# Side-chain preferences of a nanobody against a Bosea DUF6894 protein

An exposed β-sheet mixes nonpolar side chains with charged ones, so a binder must cover the former without stranding the latter away from water or a polar partner. The DUF6894 domain-containing protein from Bosea poses this problem at a site where valine, methionine and leucine lie among arginines and acidic residues, on strands and adjoining loops.

Target sequence: MPKYRFMTDDGDTLDLNPDWLDFPDDKAAIREAQRALADMARDSLPDGPHRVMRVVVEVVGGGVVYQASLEFNGEASSDMRAKANAGFAHGNGKLT

Starting nanobody: EVQLVESGGGLVQAGGSLRLSCVASGINIEGHALAWYRQPPGNERDWVATIYKEELYYADSVKGRFTVSRDNAKNTLYLQMNSLEPEDTATYYCWDFQEMIWGQGTLVTVSS

Structure prediction before any mutation:
Amino acid sequence: MPKYRFMTDDGDTLDLNPDWLDFPDDKAAIREAQRALADMARDSLPDGPHRVMRVVVEVVGGGVVYQASLEFNGEASSDMRAKANAGFAHGNGKLT
Amino acid sequence: EVQLVESGGGLVQAGGSLRLSCVASGINIEGHALAWYRQPPGNERDWVATIYKEELYYADSVKGRFTVSRDNAKNTLYLQMNSLEPEDTATYYCWDFQEMIWGQGTLVTVSS
């Protein structure tokens, strides 16, 4: 079987040198990566207002065959009030 | 726009050394997981080395010969390649895990 590894970031901890695992093909490995992202979201949310979760699938001899991320953005009323009071000139990303 | 630009590739004789650079723009690489990959002619892109904070990881084929490092002040990733072999001939790419972006590649040719 081809060997795959799943490099992950759950928003807190990166796993950049995981063990290689056997999967029958890229499609099976990609489905597992997608399932892993969903599991990360379930386990990590709603812990905090912003979180990015990532997975990268690599195959022996083939490099990166798939990469994906989920980004969570949430605001409580106190955060929304603080952001409104900060006085940004424009929306996201346009600051001094 | 976020870009990674590799340089330092060239022709070198077996047993020689090269140092590759990957300069990032549009992002600050501090705190990022950065990697080198290589694509030998007619083959797929293979992982070479990864750096994240103090963590260094190497493919077995390059351990003891290659050293990955970075200079956060210069926003640059490096790959020092020593004791080069013809099998190291490839286009070398840098990659940023968090941004999920590749550089354009730099060609290294090792002649026997």

All structures and changes in binding described here are computational predictions, not experimental observations. Numbering is sequential along each chain and follows no antibody scheme. Each candidate is made from, and compared with, the best design so far, called the template.

## CDR2 and the neighboring loops

The predicted annotation for A33R/T50E is strongly affinity-reducing. In the template, A33 of CDR1 and T50 of CDR2 both rest against target L16. The candidate has no reliable pose, but two larger, charged side chains plausibly make poor neighbors for a leucine.

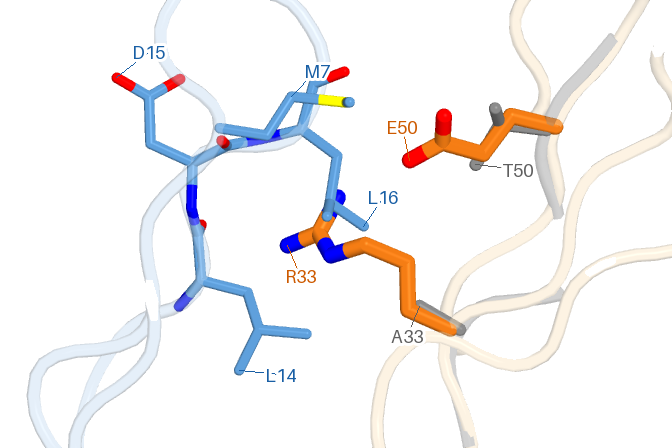
A33R/T50E overlaid on the template pose, with old side chains in gray, new ones in orange and target M7, L14, D15 and L16 in blue. Here and below, any dashes link polar atoms that lie close in one sampled model; some don't hold up in repeat predictions, and the text doesn't count them.

Consider T50L/Q98W, which is expected to worsen binding. Besides altering the L16 contact, it replaces Q98 of CDR3, which lies against target R54 and makes a backbone hydrogen bond to it. The new contacts are uncertain, and neither change can be blamed alone.

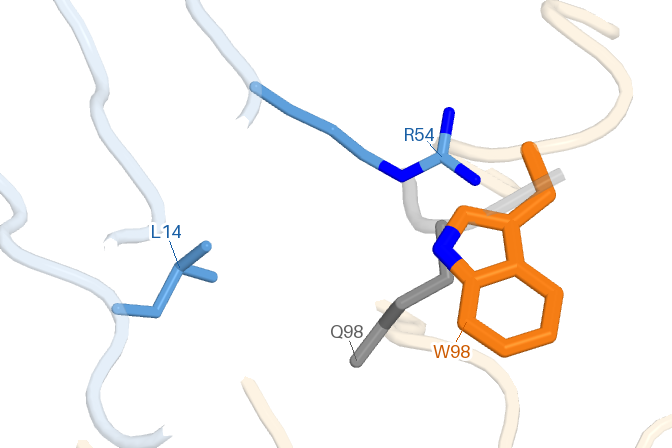
Q98W beside target L14 and R54.

For T50I/Y57L/F97M, the computed verdict is highly detrimental. Template Y57 in CDR2 touches target N17, while F97 in CDR3 reaches target M7, T8, D9, L14, L16, R54 and V56. Losing that central ring may be costly, although the candidate cannot be placed well enough to tell.

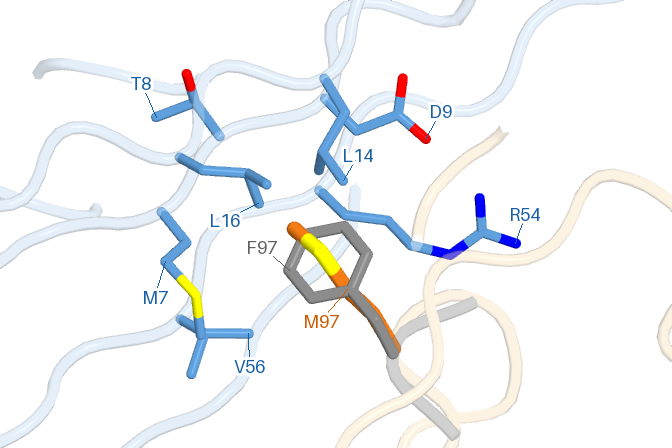
F97M among target M7, L14, L16, R54 and V56.

In essence, F97D/M100Q pushes predicted binding sharply downward. Template M100 in CDR3 contacts target R54, Q67 and A68, with a backbone hydrogen bond to Q67. No dependable complex emerges, but both changes put polar groups where nonpolar ones sat, probably raising the cost of shedding water.

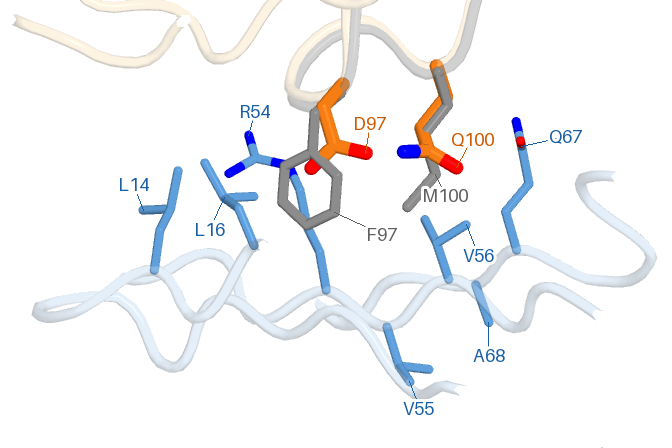
F97D/M100Q overlaid on the template pose, near target L14, L16, R54, V56 and Q67.

The T50I candidate is kept as the new template, since it is predicted to bind better. Position 50 contacts target L16 both before and after. Exchanging a hydroxyl for an ethyl group presumably gives that leucine a fuller nonpolar partner.

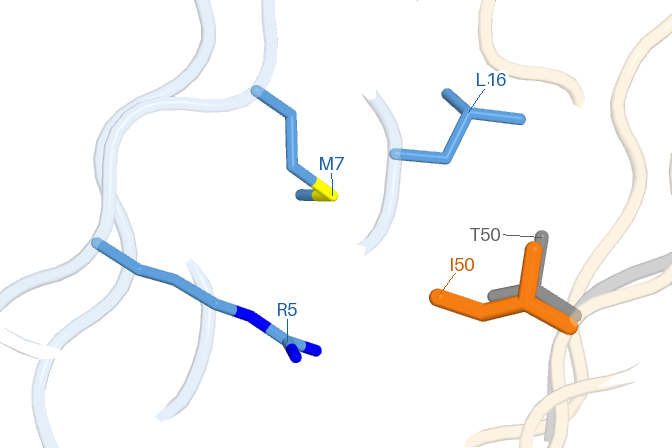
T50I beside target R5, M7 and L16.

I50T/L56K/M100F is annotated as affinity-reducing in the prediction. It surrenders the isoleucine just gained, adds charge at a CDR2 position with no steady target contact, and enlarges the side chain facing target R54 and Q67. The reversion may contribute, but the pose is uncertain and the effects are inseparable.

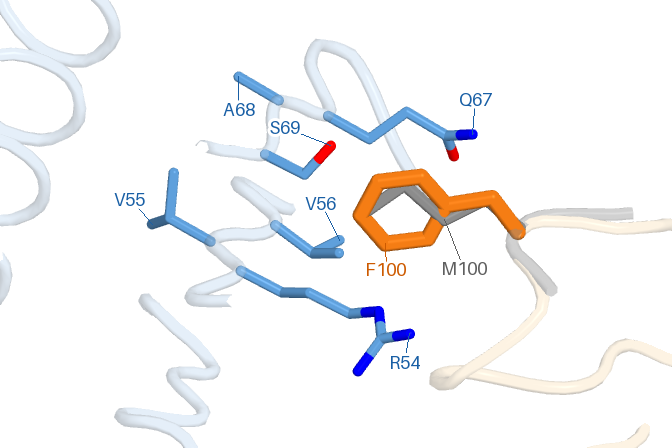
M100F near target R54, V56, Q67, A68 and S69.

Consider I50V, which is predicted to worsen binding greatly. Valine keeps the branching of isoleucine but is one carbon shorter, so it may reach target L16 less well. With no trustworthy pose, the contacts do not explain so large a loss.

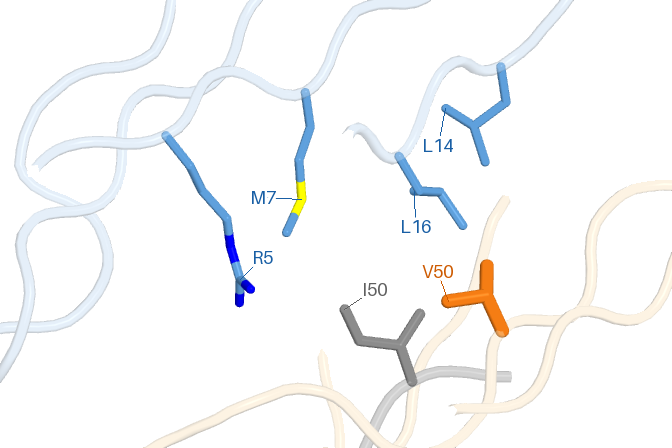
I50V beside target R5, M7, L14 and L16.

## CDR3 and the target strands

For K53E/M100F, the computed verdict is beneficial, and both changes enter the template. Position 53 in CDR2 makes no steady contact as either residue. F100 retains the packing of methionine against target R54, Q67 and A68 and adds V56 and S69, although the backbone hydrogen bond to Q67 is no longer seen. Broader coverage of the strands by a flat ring is a reasonable explanation, but a contribution from K53E cannot be excluded.

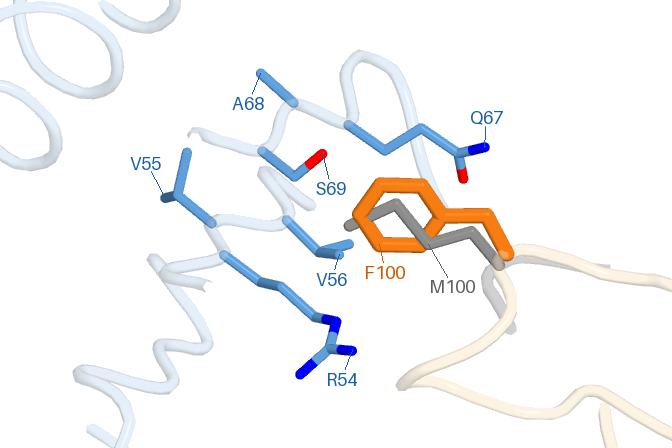
M100F with target R54, V56, Q67, A68 and S69.

Put simply, F97K drives modelled binding steeply downward. The phenylalanine sits among target M7, L14, L16 and V56, with R54 alongside. The lysine cannot be located with confidence, but it would likely bring a positive charge into largely nonpolar surroundings, close to an arginine.

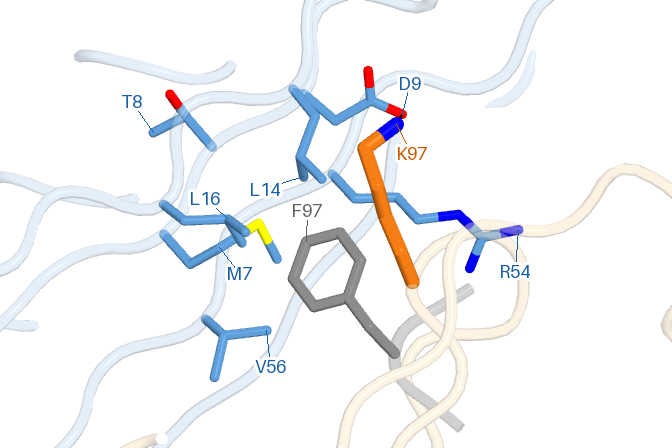
F97K among target M7, D9, L14, L16, R54 and V56.

The A33E/Y57F/F97W candidate is dropped, with far weaker predicted binding. It puts an acid by target L16, removes the hydroxyl from the residue touching target N17, and enlarges the central ring. Charge burial or crowding could be responsible, though no reliable structure distinguishes them.

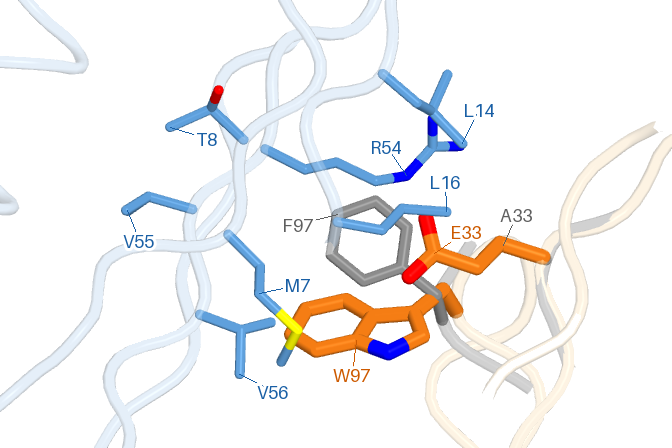
A33E/F97W overlaid on the template pose, near target M7, L14, L16, R54 and V56.

The predicted annotation for Y52I/Y57S/F100H is strongly affinity-reducing. Template Y52 in CDR2 covers target L14 and L16, Y57 meets the same loop, and F100 spans the strands. The binding mode is unresolved, but two lost rings and a more polar third may weaken both patches together.

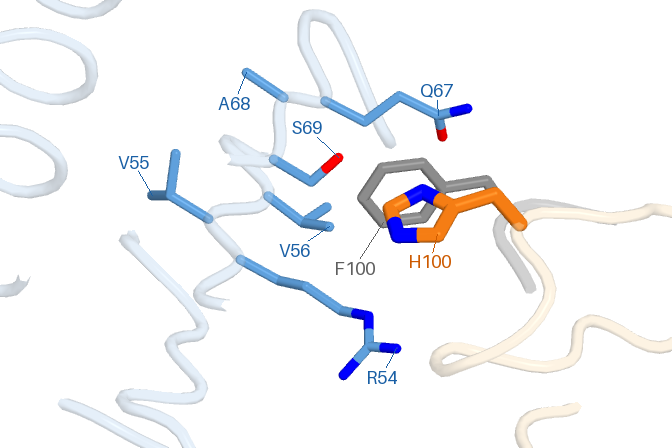
F100H overlaid on the template pose, near target R54, V56, Q67 and S69.

Consider Q98D, which is expected to worsen binding substantially. An acid beside target R54 might seem attractive, yet the candidate yields no convincing pose. Aspartate may be too short to reproduce the packing of glutamine along the arginine, or may be repelled by nearby target D9.

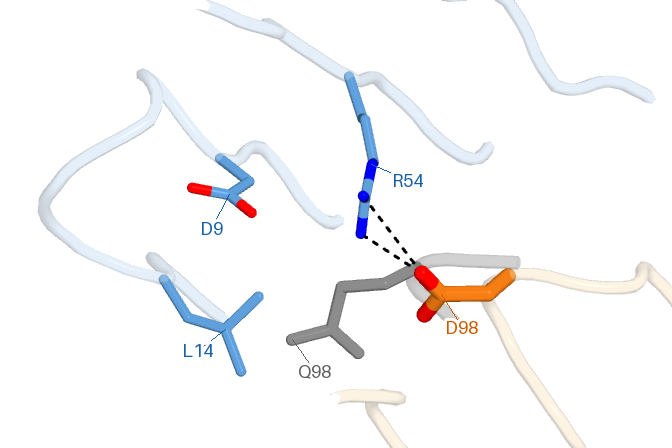
Q98D beside target D9, L14 and R54.

For I50T/E55K/F100M, the computed verdict is highly detrimental. T50 only grazes target L16, and M100 holds target Q67 alone, through packing and a backbone hydrogen bond. Position 55 in CDR2 has no steady contact either way. Elsewhere, Y57 leaves target N17, and F97 and Q98 stop packing against target R54. The interface appears to loosen at both loop and strands, with no single change identifiable as the cause.

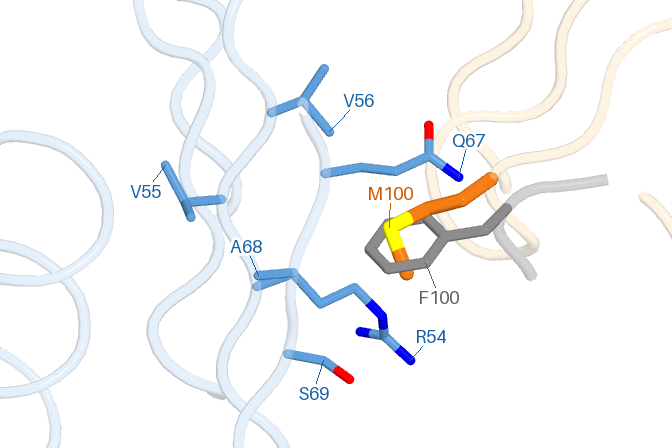
F100M near target R54, V56, Q67, A68 and S69.

In essence, Y57E/Q98E/F100I pushes predicted binding far downward. Acids replace the neutral partners of target N17 and R54, and a branched side chain replaces the ring across the strands. The new geometry is uncertain, so desolvation costs and reduced coverage remain only possible explanations.

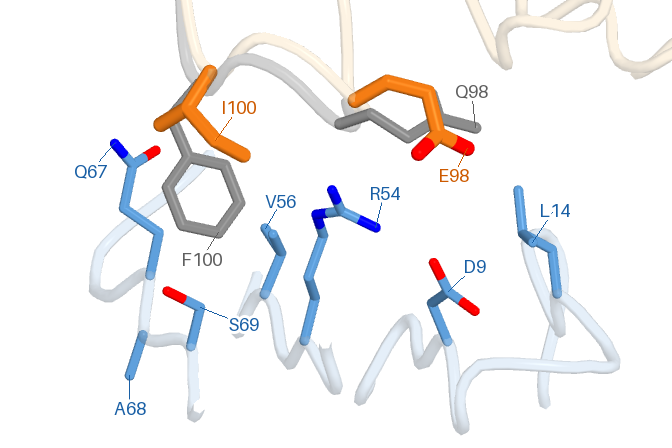
Q98E/F100I overlaid on the template pose, near target D9, R54, V56 and Q67.

## The base of CDR3 and the CDR2 rim

The I50T/L56K/W95Y candidate is kept as the template, with better predicted binding. T50 still touches target L16, and K56, like the leucine before it, makes no steady contact. At the base of CDR3, W95 lies on target M7 and V56, whereas Y95 lies on V56 and V64 and hydrogen-bonds to Q67. Tyrosine plausibly suits this spot by offering a ring to the valines and a hydroxyl to the glutamine.

Other binder residues adjust. A33 moves from target L16 to L14, Y37 trades packing against target E58 for G63, D46 gains a hydrogen bond to the backbone of target G61, and E44 leaves target G62.

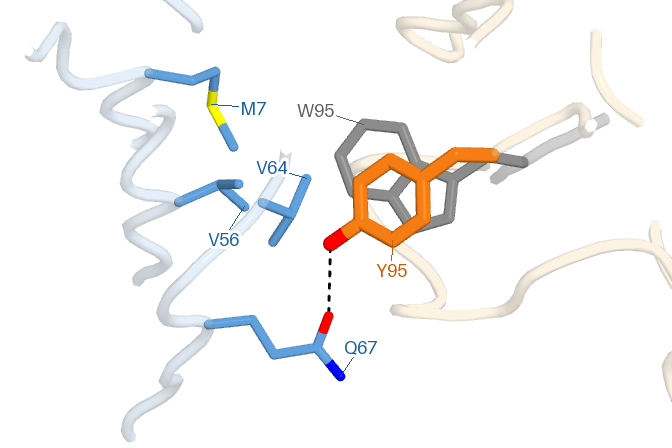
W95Y among target M7, V56, V64 and Q67.

E55P/Y57K/F100W is annotated as strongly affinity-reducing in the prediction. In the current template, E55 touches target L16, Y57 covers L16 and P18, and F100 still spans the strands. Proline could distort CDR2, lysine could suit the nonpolar loop residues poorly, and tryptophan could be too bulky; the pose is too uncertain to decide.

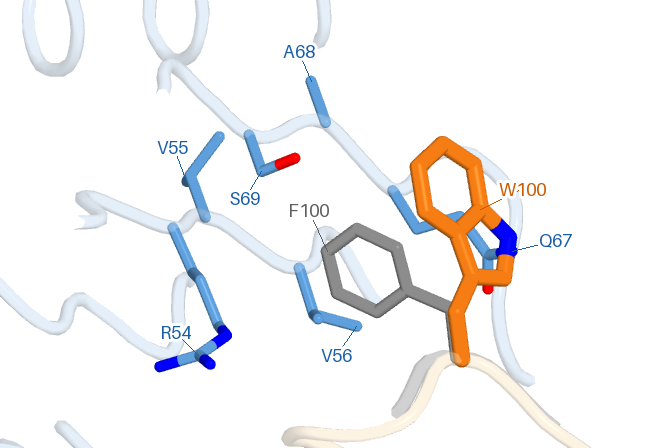
F100W overlaid on the template pose, near target R54, V56, Q67 and S69.

Consider Y95W, which is predicted to worsen binding greatly. Tryptophan contacts target M7, V56 and V64 but lacks the hydrogen bond to Q67. Binder A33, Y37 and E44 recover their earlier contacts, while W47 loses target W20 and Y57 loses target L16. This single reversion isolates the advantage of tyrosine in this background, which may reflect both its hydrogen bond and the way it lets the nanobody settle.

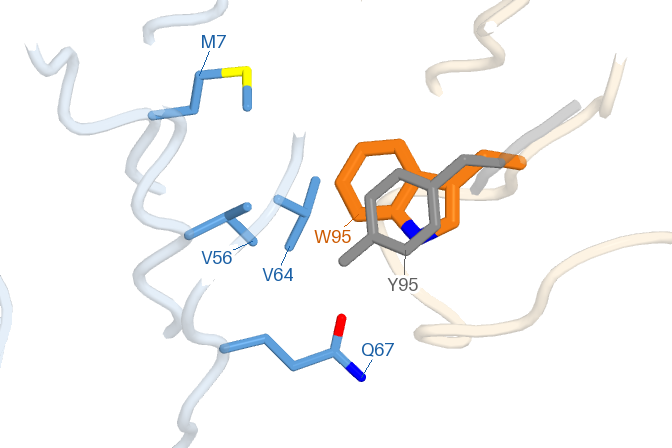
Y95W among target M7, V56, V64 and Q67.

## The whole interface

The best design carries K53E/L56K/W95Y/M100F, with position 50 back at threonine. It is predicted to bind far better than the starting nanobody, and its interface is modelled with confidence.

Final sequence: EVQLVESGGGLVQAGGSLRLSCVASGINIEGHALAWYRQPPGNERDWVATIYEEEKYYADSVKGRFTVSRDNAKNTLYLQMNSLEPEDTATYYCYDFQEFIWGQGTLVTVSS

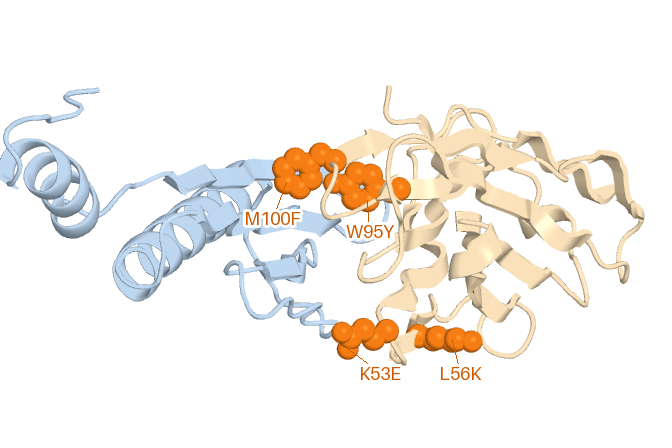
The final complex, with the target in pale blue, the binder in pale orange and the K53E/L56K/W95Y/M100F side chains as orange spheres.

The predictions favor an aromatic CDR3 laid across the target strands: tyrosine at 95 to pair valine packing with a hydrogen bond to target Q67, phenylalanine at 97 against target M7 and V56, and neutral glutamine at 98 along target R54. Phenylalanine also appears preferred at 100, although it is never tested alone.

Around target L14 and L16, the favored designs keep a small A33 and aromatic Y52 and Y57, on the evidence of combined changes only. At position 50, isoleucine outperforms threonine and valine in the W95 background; threonine is compatible with Y95, where isoleucine is untested. Framework residues Y37, R45, D46, W47 and W102 supply further contacts but are never varied.

The predictions disfavor lysine at 97, aspartate at 98, valine at 50 and a return to tryptophan at 95. More broadly, every candidate that adds charge at a contacting position fares worse, and new charges survive only at 53 and 56, which make no steady contact with the target.